Nanobody replacements against a cupin domain protein

The binder covered a surface made mostly of loops on a cupin domain-containing protein from Pseudomonadota. All structures and binding effects described here were computed, not measured.

Target sequence: MHRVFSVGDQPWRNLRDLPGARGYEYKTISDESYTTAFNSELVRLQPGDHSVPHIEPWNHLLYFLSGSGEVTVEDRSWAVAEGTVCLVKAGERHSLRNPGPGDMVVFVVYDPPRLRDL

Starting nanobody: QVKLQESGGGLVQPGGSLRLSCASSVPVSSLAITGWYRQAPGKQRELVAGIYRKGLTFYADSVKGRFTISRDDAKNTVFLQMNSLTTEDTAVYYCNAFLEVGIDFTPYWGQGTQVTVSS

Predicted starting complex, target first:
Amino acid sequence: MHRVFSVGDQPWRNLRDLPGARGYEYKTISDESYTTAFNSELVRLQPGDHSVPHIEPWNHLLYFLSGSGEVTVEDRSWAVAEGTVCLVKAGERHSLRNPGPGDMVVFVVYDPPRLRDL
Amino acid sequence: QVKLQESGGGLVQPGGSLRLSCASSVPVSSLAITGWYRQAPGKQRELVAGIYRKGLTFYADSVKGRFTISRDDAKNTVFLQMNSLTTEDTAVYYCNAFLEVGIDFTPYWGQGTQVTVSS
């Protein structure tokens, strides 16, 4: 486990080839070497990036670090910006979009831990 | 469609053990996550345990150390070994799986099997 590190030195990993999402990128912040209770990531959406409404088996805590856009959970939508928190329960249908002009960066905690297939 | 069928529920005394089985109509190695949820009367359905396609397991805090999830890919079956049962474990136990298609995870549920812990 790296105890202290800069996320700026880590490369973004790309999810853009997955059906239903355009341009999603992520970086791992914490994984099972720290704890098995949850994992955490940074997620980036560039201008125009989005996901279609989809369901996932994880609870998501989304803390919007920069940028603005829109989150939809079930039948409701909210504008989001720096400092906004969105809580998504496992099994809830949700989507996220960044209409621009800048990058949207979100700190995400997954419970139970999310594994990314590489 | 993925079909899931639970078995192994029943009546057991406190401190006893049960093993639940969940048979899948598709290879369990093709399901992103397979696991168990439970619902006690008047309560919300809650996660008990899960196992990822690649084998990593996870558990609710209330069952850690007492329950073990495992998988037999040759039999397309997921198991939940439940030890040191208490009356608080009384619930209907549901097998659950998620099939990953792109960014979407489609949930599938079994019909449930009753576990009753009482003296």

Residues were numbered sequentially along each chain, not by an antibody scheme. Replacements were always in the binder, and each mutant was built on and compared with the baseline, the best design up to that point.

1. F105P replaced a CDR3 phenylalanine that lay against target E56, P57 and W58 and shared a backbone hydrogen bond with target I55. Our model estimated that it diminished binding. No reliable pose emerged. Proline lacks both the aromatic ring and a backbone NH, and either could have mattered.

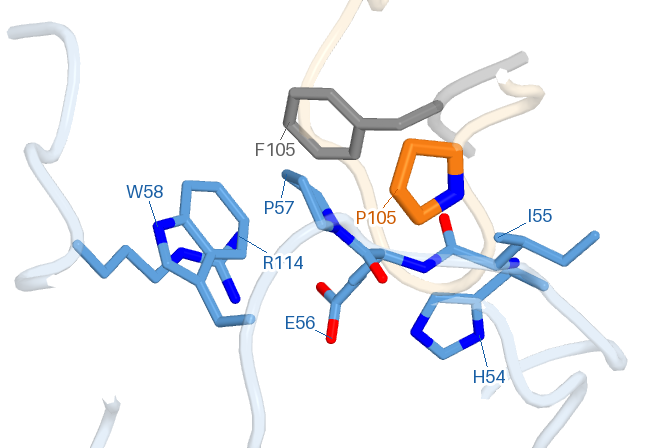
F105P overlaid on the baseline pose near target I55 to W58, with the old side chain gray, the new one orange and target residues blue. The close-ups each come from a single predicted structure, whose polar contacts are dashed; the text goes by what most predictions agree on, which may be fewer bonds.

2. I103F enlarged a CDR3 residue that touched target L18, G20 and H54. The mutant underperformed the baseline in predicted binding. Its placement was uncertain, and the rigid ring may have been too bulky for this spot.

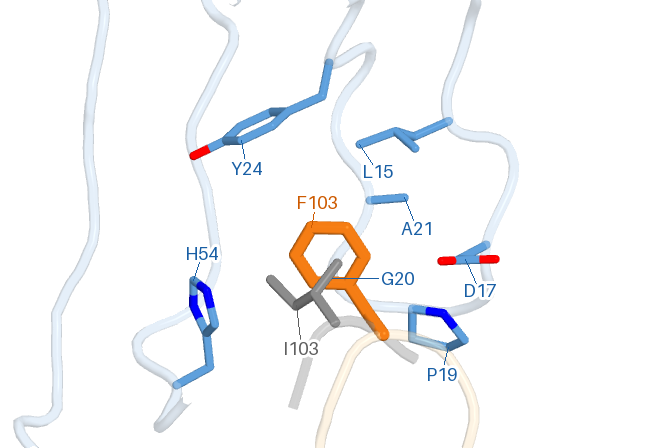
I103F near target P19, G20, A21 and H54.

3. R53K, I103L and F105Y combined a change at a CDR2 arginine lacking any stable contact with changes at those same two CDR3 positions. The predicted outcome was a loss of affinity. The complex was poorly defined, so although all three replacements were conservative, none could be singled out.

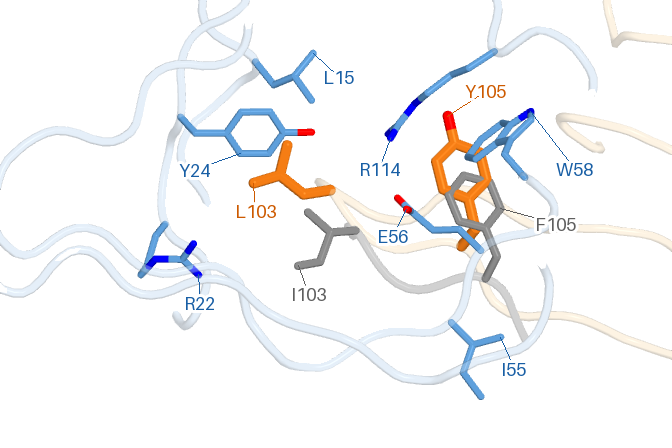
I103L and F105Y near target Y24, I55, E56 and W58.

4. L56K put a positive charge in place of a CDR2 leucine that rested on target L115. Predicted affinity went up, and this mutant became the baseline. K56 kept that contact and formed a salt bridge with target E32. Lysine probably suited the site by offering a hydrocarbon stem to the leucine and a charged tip to the glutamate.

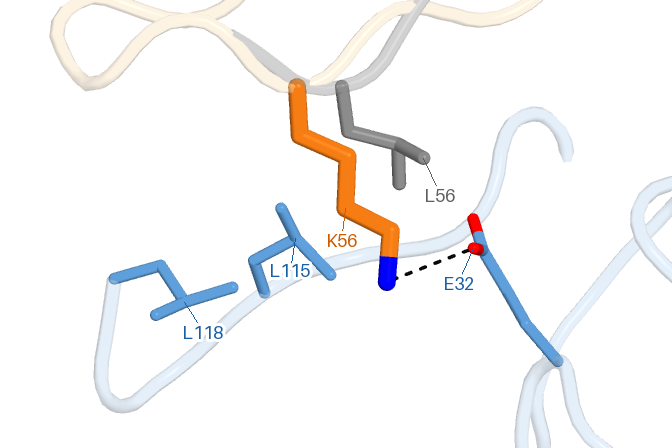
L56K with target E32, L115 and L118.

5. F58D, F98N and D104R altered the binder's contacts with target P112, P57 and H54/I55, respectively. Together they were a large loss for predicted binding. The model could not place the binder reliably. Removing two rings from target prolines was a plausible cause, but so was the charge reversal at position 104.

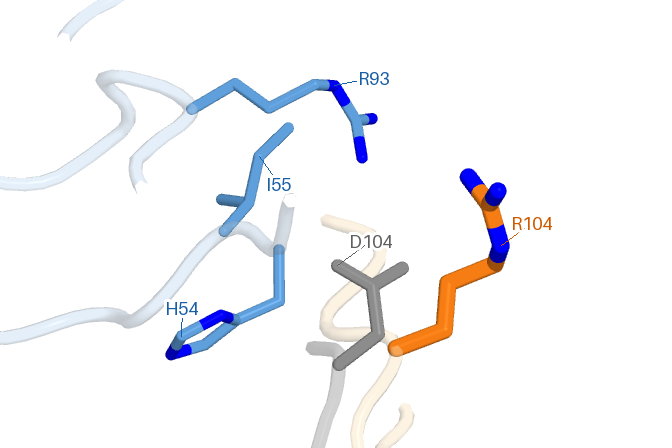
D104R overlaid on the baseline pose near target H54, I55 and R93.

6. Y52D replaced a CDR2 tyrosine that hydrogen-bonded to target W58 and the P113 backbone and leaned on target L115. In the prediction it fell far behind the baseline. No dependable pose was found. Aspartate was probably too short to reach those partners and too polar to cover the leucine.

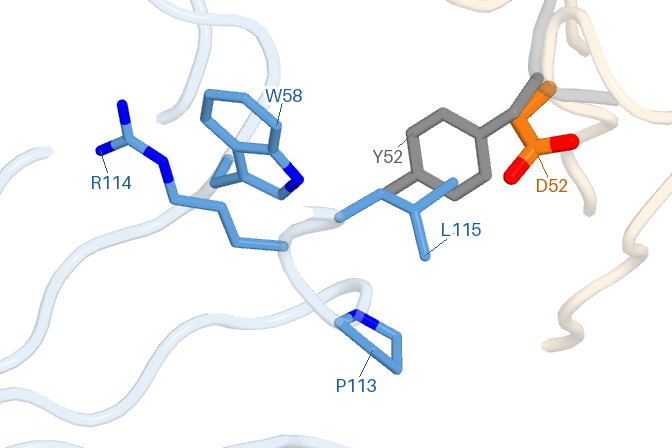
Y52D with target W58, P113 and L115.

7. F98W enlarged the CDR3 ring that sat on target P57. Our model estimated that it greatly boosted binding, and it was carried into the baseline. W98 reached target A90 and G91 as well as P57, suggesting that the broader indole covered surface phenylalanine had left open. Elsewhere, binder F58 gained target P113, and binder Y59 made a backbone hydrogen bond to target T36. Binder I103 traded target L18 and A21 for V52, while binder D104 lost target H54.

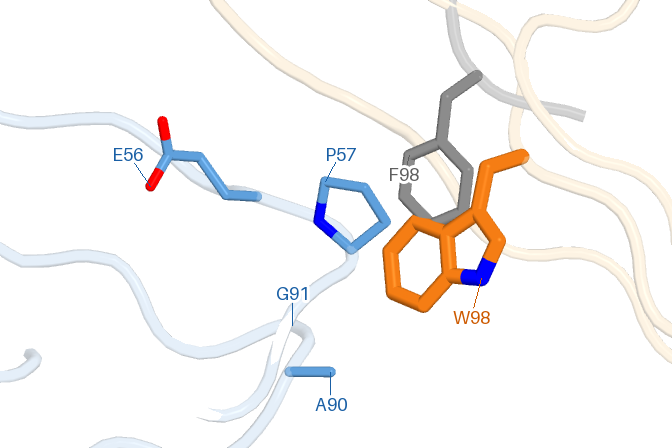
F98W with target E56, P57, A90 and G91.

8. Y52M replaced the tyrosine that by now hydrogen-bonded to target W58 and the P113 and L115 backbones, and touched target L115 and L118. This mutant bound far less well than the baseline in the model. M52 kept both leucine contacts but none of the hydrogen bonds, so hydrophobic contact alone appeared insufficient.

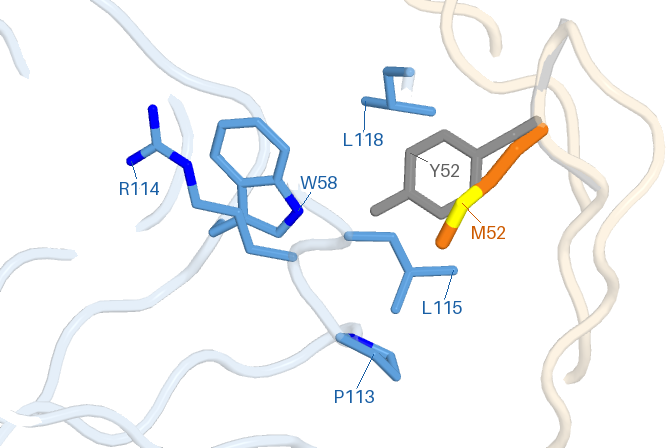
Y52M with target W58, P113, L115 and L118.

9. I33E, R53S and Y59F changed a CDR1 contact with target P57, a grazing contact with target L118, and the residue bonded to target T36. The predicted outcome was a large loss of affinity. The binder's position was unresolved. A charge against the proline may have been costly, but this was not tested alone.

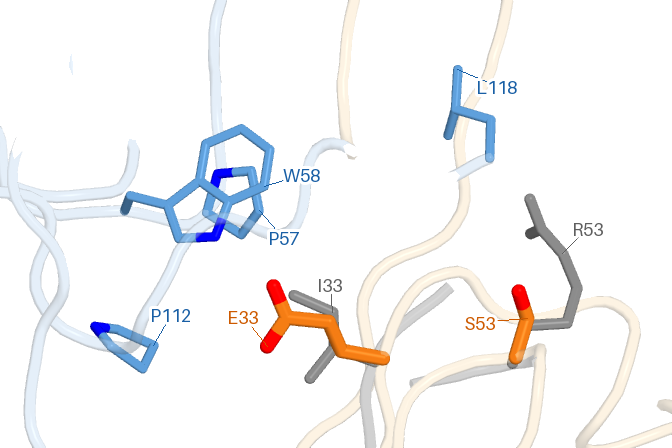
I33E and R53S near target P57, W58 and L118.

10. Y59T shortened the CDR2 residue that had a backbone hydrogen bond to target T36. Predicted affinity went down. T59 only brushed T36, binder Y52 lost its bond to target W58, and binder D104 stopped packing against target I55. The contacts did not explain how the effect spread that far.

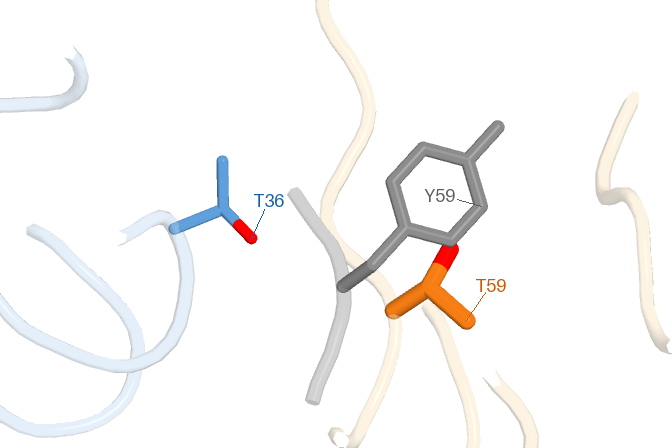
Y59T with target T36.

11. W98Y exchanged the indole covering target P57, A90 and G91 for a phenol. It was a loss for predicted binding. Y98 touched only P57, as phenylalanine had, which again pointed to ring size. Binder K54 lost a hydrogen bond to the target D117 backbone, and binder K64 took over from Y59 at target T36.

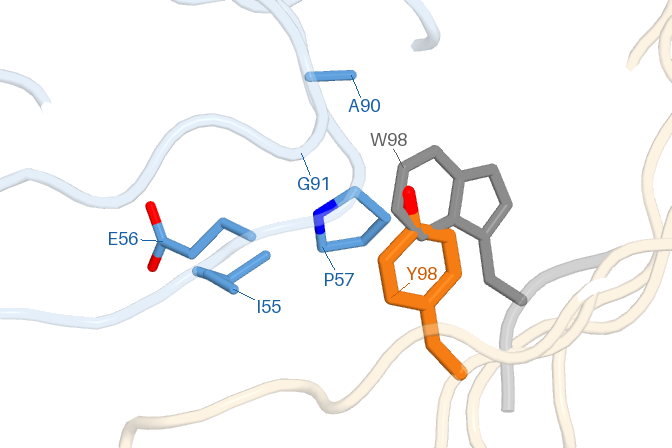
W98Y with target P57, A90 and G91.

12. R53K, K54L and W98D changed two CDR2 residues beside target L118, of which K54 also bonded to the target D117 backbone, along with the tryptophan on target P57. The set ranked far below the baseline in predicted binding. It gave no trustworthy pose. Losing the indole probably contributed, though the other replacements may have too.

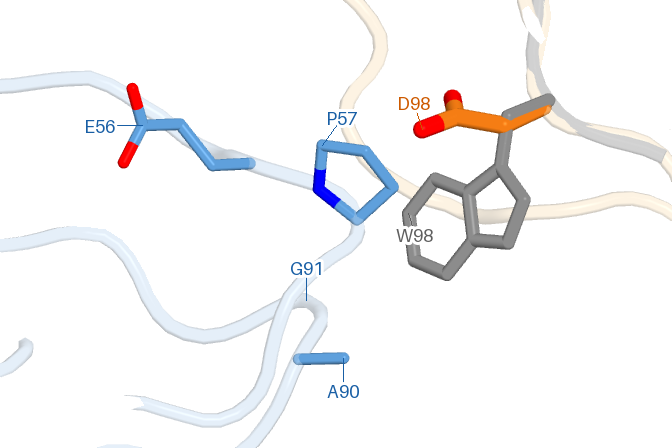
W98D overlaid on the baseline pose near target E56, P57, A90 and G91.

13. K56R, W98Y and E100Q changed the lysine paired with target E32, the same tryptophan, and a CDR3 glutamate with no lasting contact. Our model estimated that they diminished binding. R56 kept the salt bridge and target L115, Q100 stayed clear of the target, and Y98 again reached only target P57. Binder I103 gained contacts with target L18, P19 and A21, while binder K54, F58 and Y59 each lost one. W98Y had been unfavorable alone and could have accounted for the result.

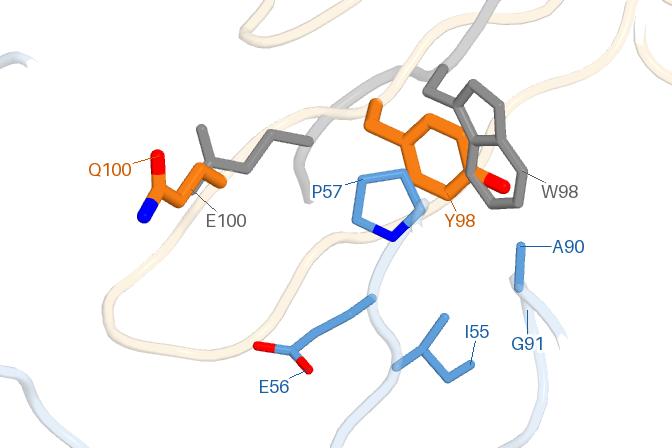
W98Y and E100Q near target P57, A90 and G91.

14. K56H replaced the lysine that bridged to target E32 and lay on target L115. The mutant underperformed the baseline in modelled binding. H56 kept L115 but not the salt bridge, and binder F105 lost target L118. Being shorter and mostly uncharged, histidine probably served E32 no better than leucine had.

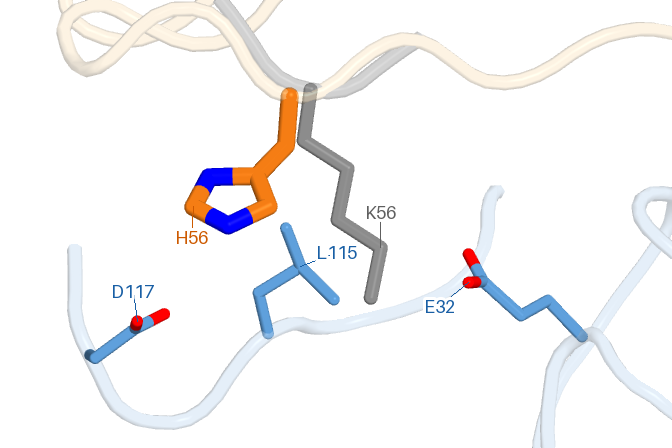
K56H with target E32, L115 and D117.

15. I33T put a smaller, polar residue where CDR1 met target P57. The predicted outcome was a steep loss of affinity. The pose became uncertain, suggesting that this proline needed more nonpolar cover than threonine offered.

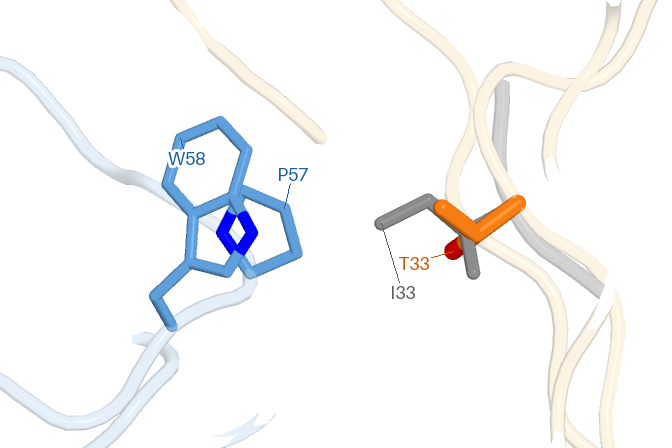
I33T with target P57 and W58.

16. F105L replaced the ring lying on target E56, P57 and L118, at the residue whose backbone paired with target I55. Predicted affinity went down sharply. No convincing pose remained. Leucine could still have made the backbone bond, so the phenyl ring itself seemed important.

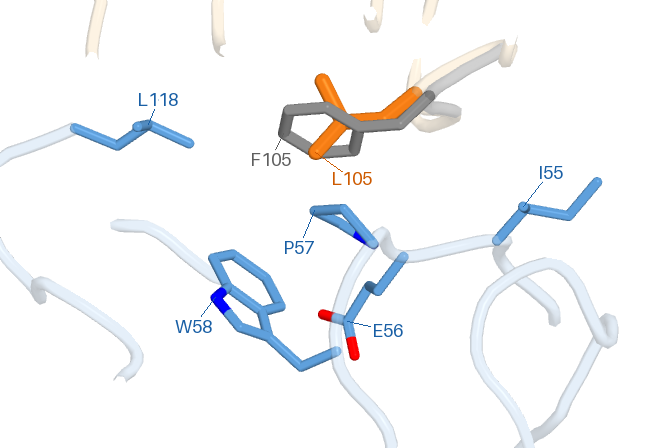
F105L with target I55, E56, P57 and L118.

17. Y52M, Y59H and W98D changed the binder's contacts with target W58 and P113, T36, and P57, respectively. The combination was a large loss for predicted binding. The model did not settle on a pose. Y52M alone had already been very costly, and the shares of the other two were unknown.

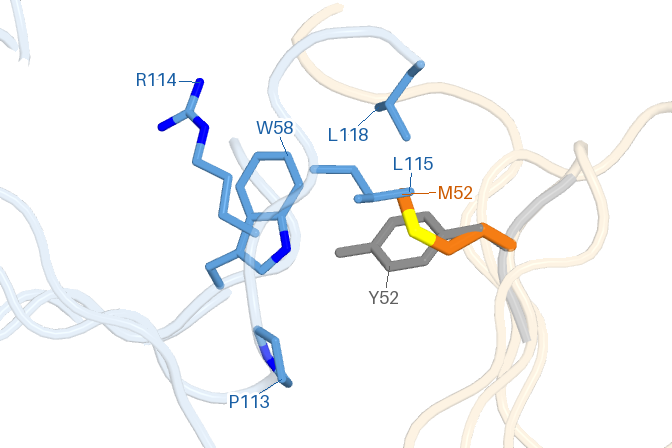
Y52M overlaid on the baseline pose near target W58, P113, L115 and L118.

18. I33M, E100Q and D104H changed the isoleucine on target P57, the unengaged glutamate, and an aspartate that held target I55 and by now formed a salt bridge with target R93. The set outperformed the baseline in predicted binding and replaced it. M33 stayed on P57, Q100 grazed target L118, and H104 kept the packing and backbone hydrogen bond with I55 without the salt bridge. Binder Y52 gained packing on target W58, and binder W98 traded target A90 for I55. Binder F58 lost target P113, and binder K64 replaced Y59 at target T36. Closer packing around target I55 to W58 may have helped, but no single replacement could be credited.

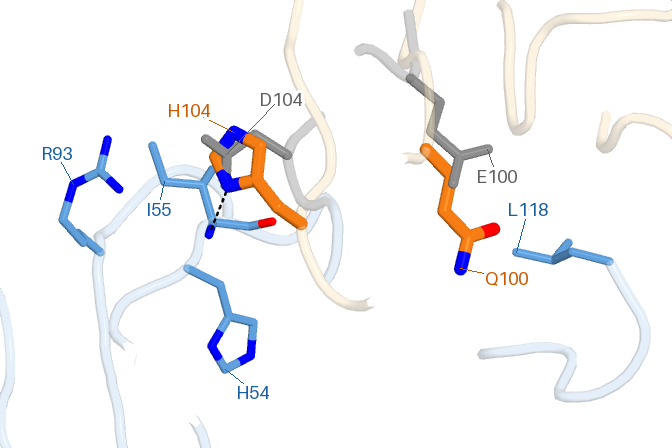
D104H and E100Q with target H54, I55, R93 and L118.

The best design was mutant 18, carrying I33M, L56K, F98W, E100Q and D104H. Its predicted binding was far better than that of the starting nanobody, and its interface was modelled with confidence.

Final sequence: QVKLQESGGGLVQPGGSLRLSCASSVPVSSLAMTGWYRQAPGKQRELVAGIYRKGKTFYADSVKGRFTISRDDAKNTVFLQMNSLTTEDTAVYYCNAWLQVGIHFTPYWGQGTQVTVSS

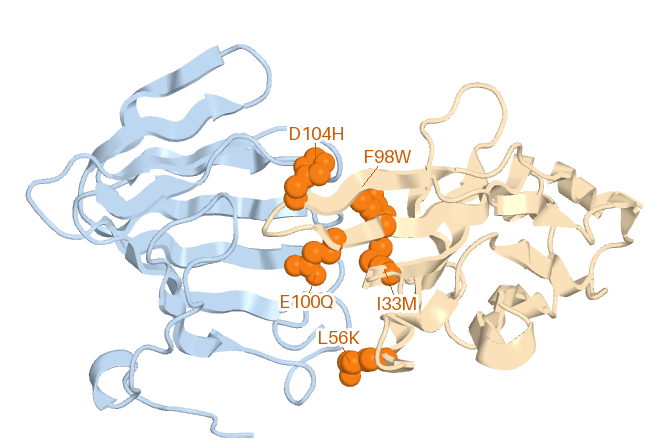
The final complex, with the target pale blue, the binder pale orange and side chains that differ from the start as orange spheres.

The predictions favored a binder that surrounded target P57 with large nonpolar side chains: tryptophan at binder position 98, phenylalanine at 105, and methionine or isoleucine at 33. Target I55 took hydrogen bonds to its backbone from binder positions 104 and 105, and either histidine or aspartate served at 104. Isoleucine at binder 103 suited the target loop from L18 to A21.

In CDR2, they favored tyrosine at 52, bonding to target W58 and the P113 backbone while covering target L115 and L118, and a long positive side chain at 56 for target E32, with lysine the best supported. Binder R53, K54 and F58 met target L118, D117 and P112, though none was tested alone. The single replacements to avoid, by these predictions, were smaller rings at 98, threonine at 33 or 59, aspartate or methionine at 52, histidine at 56, phenylalanine at 103, and proline or leucine at 105.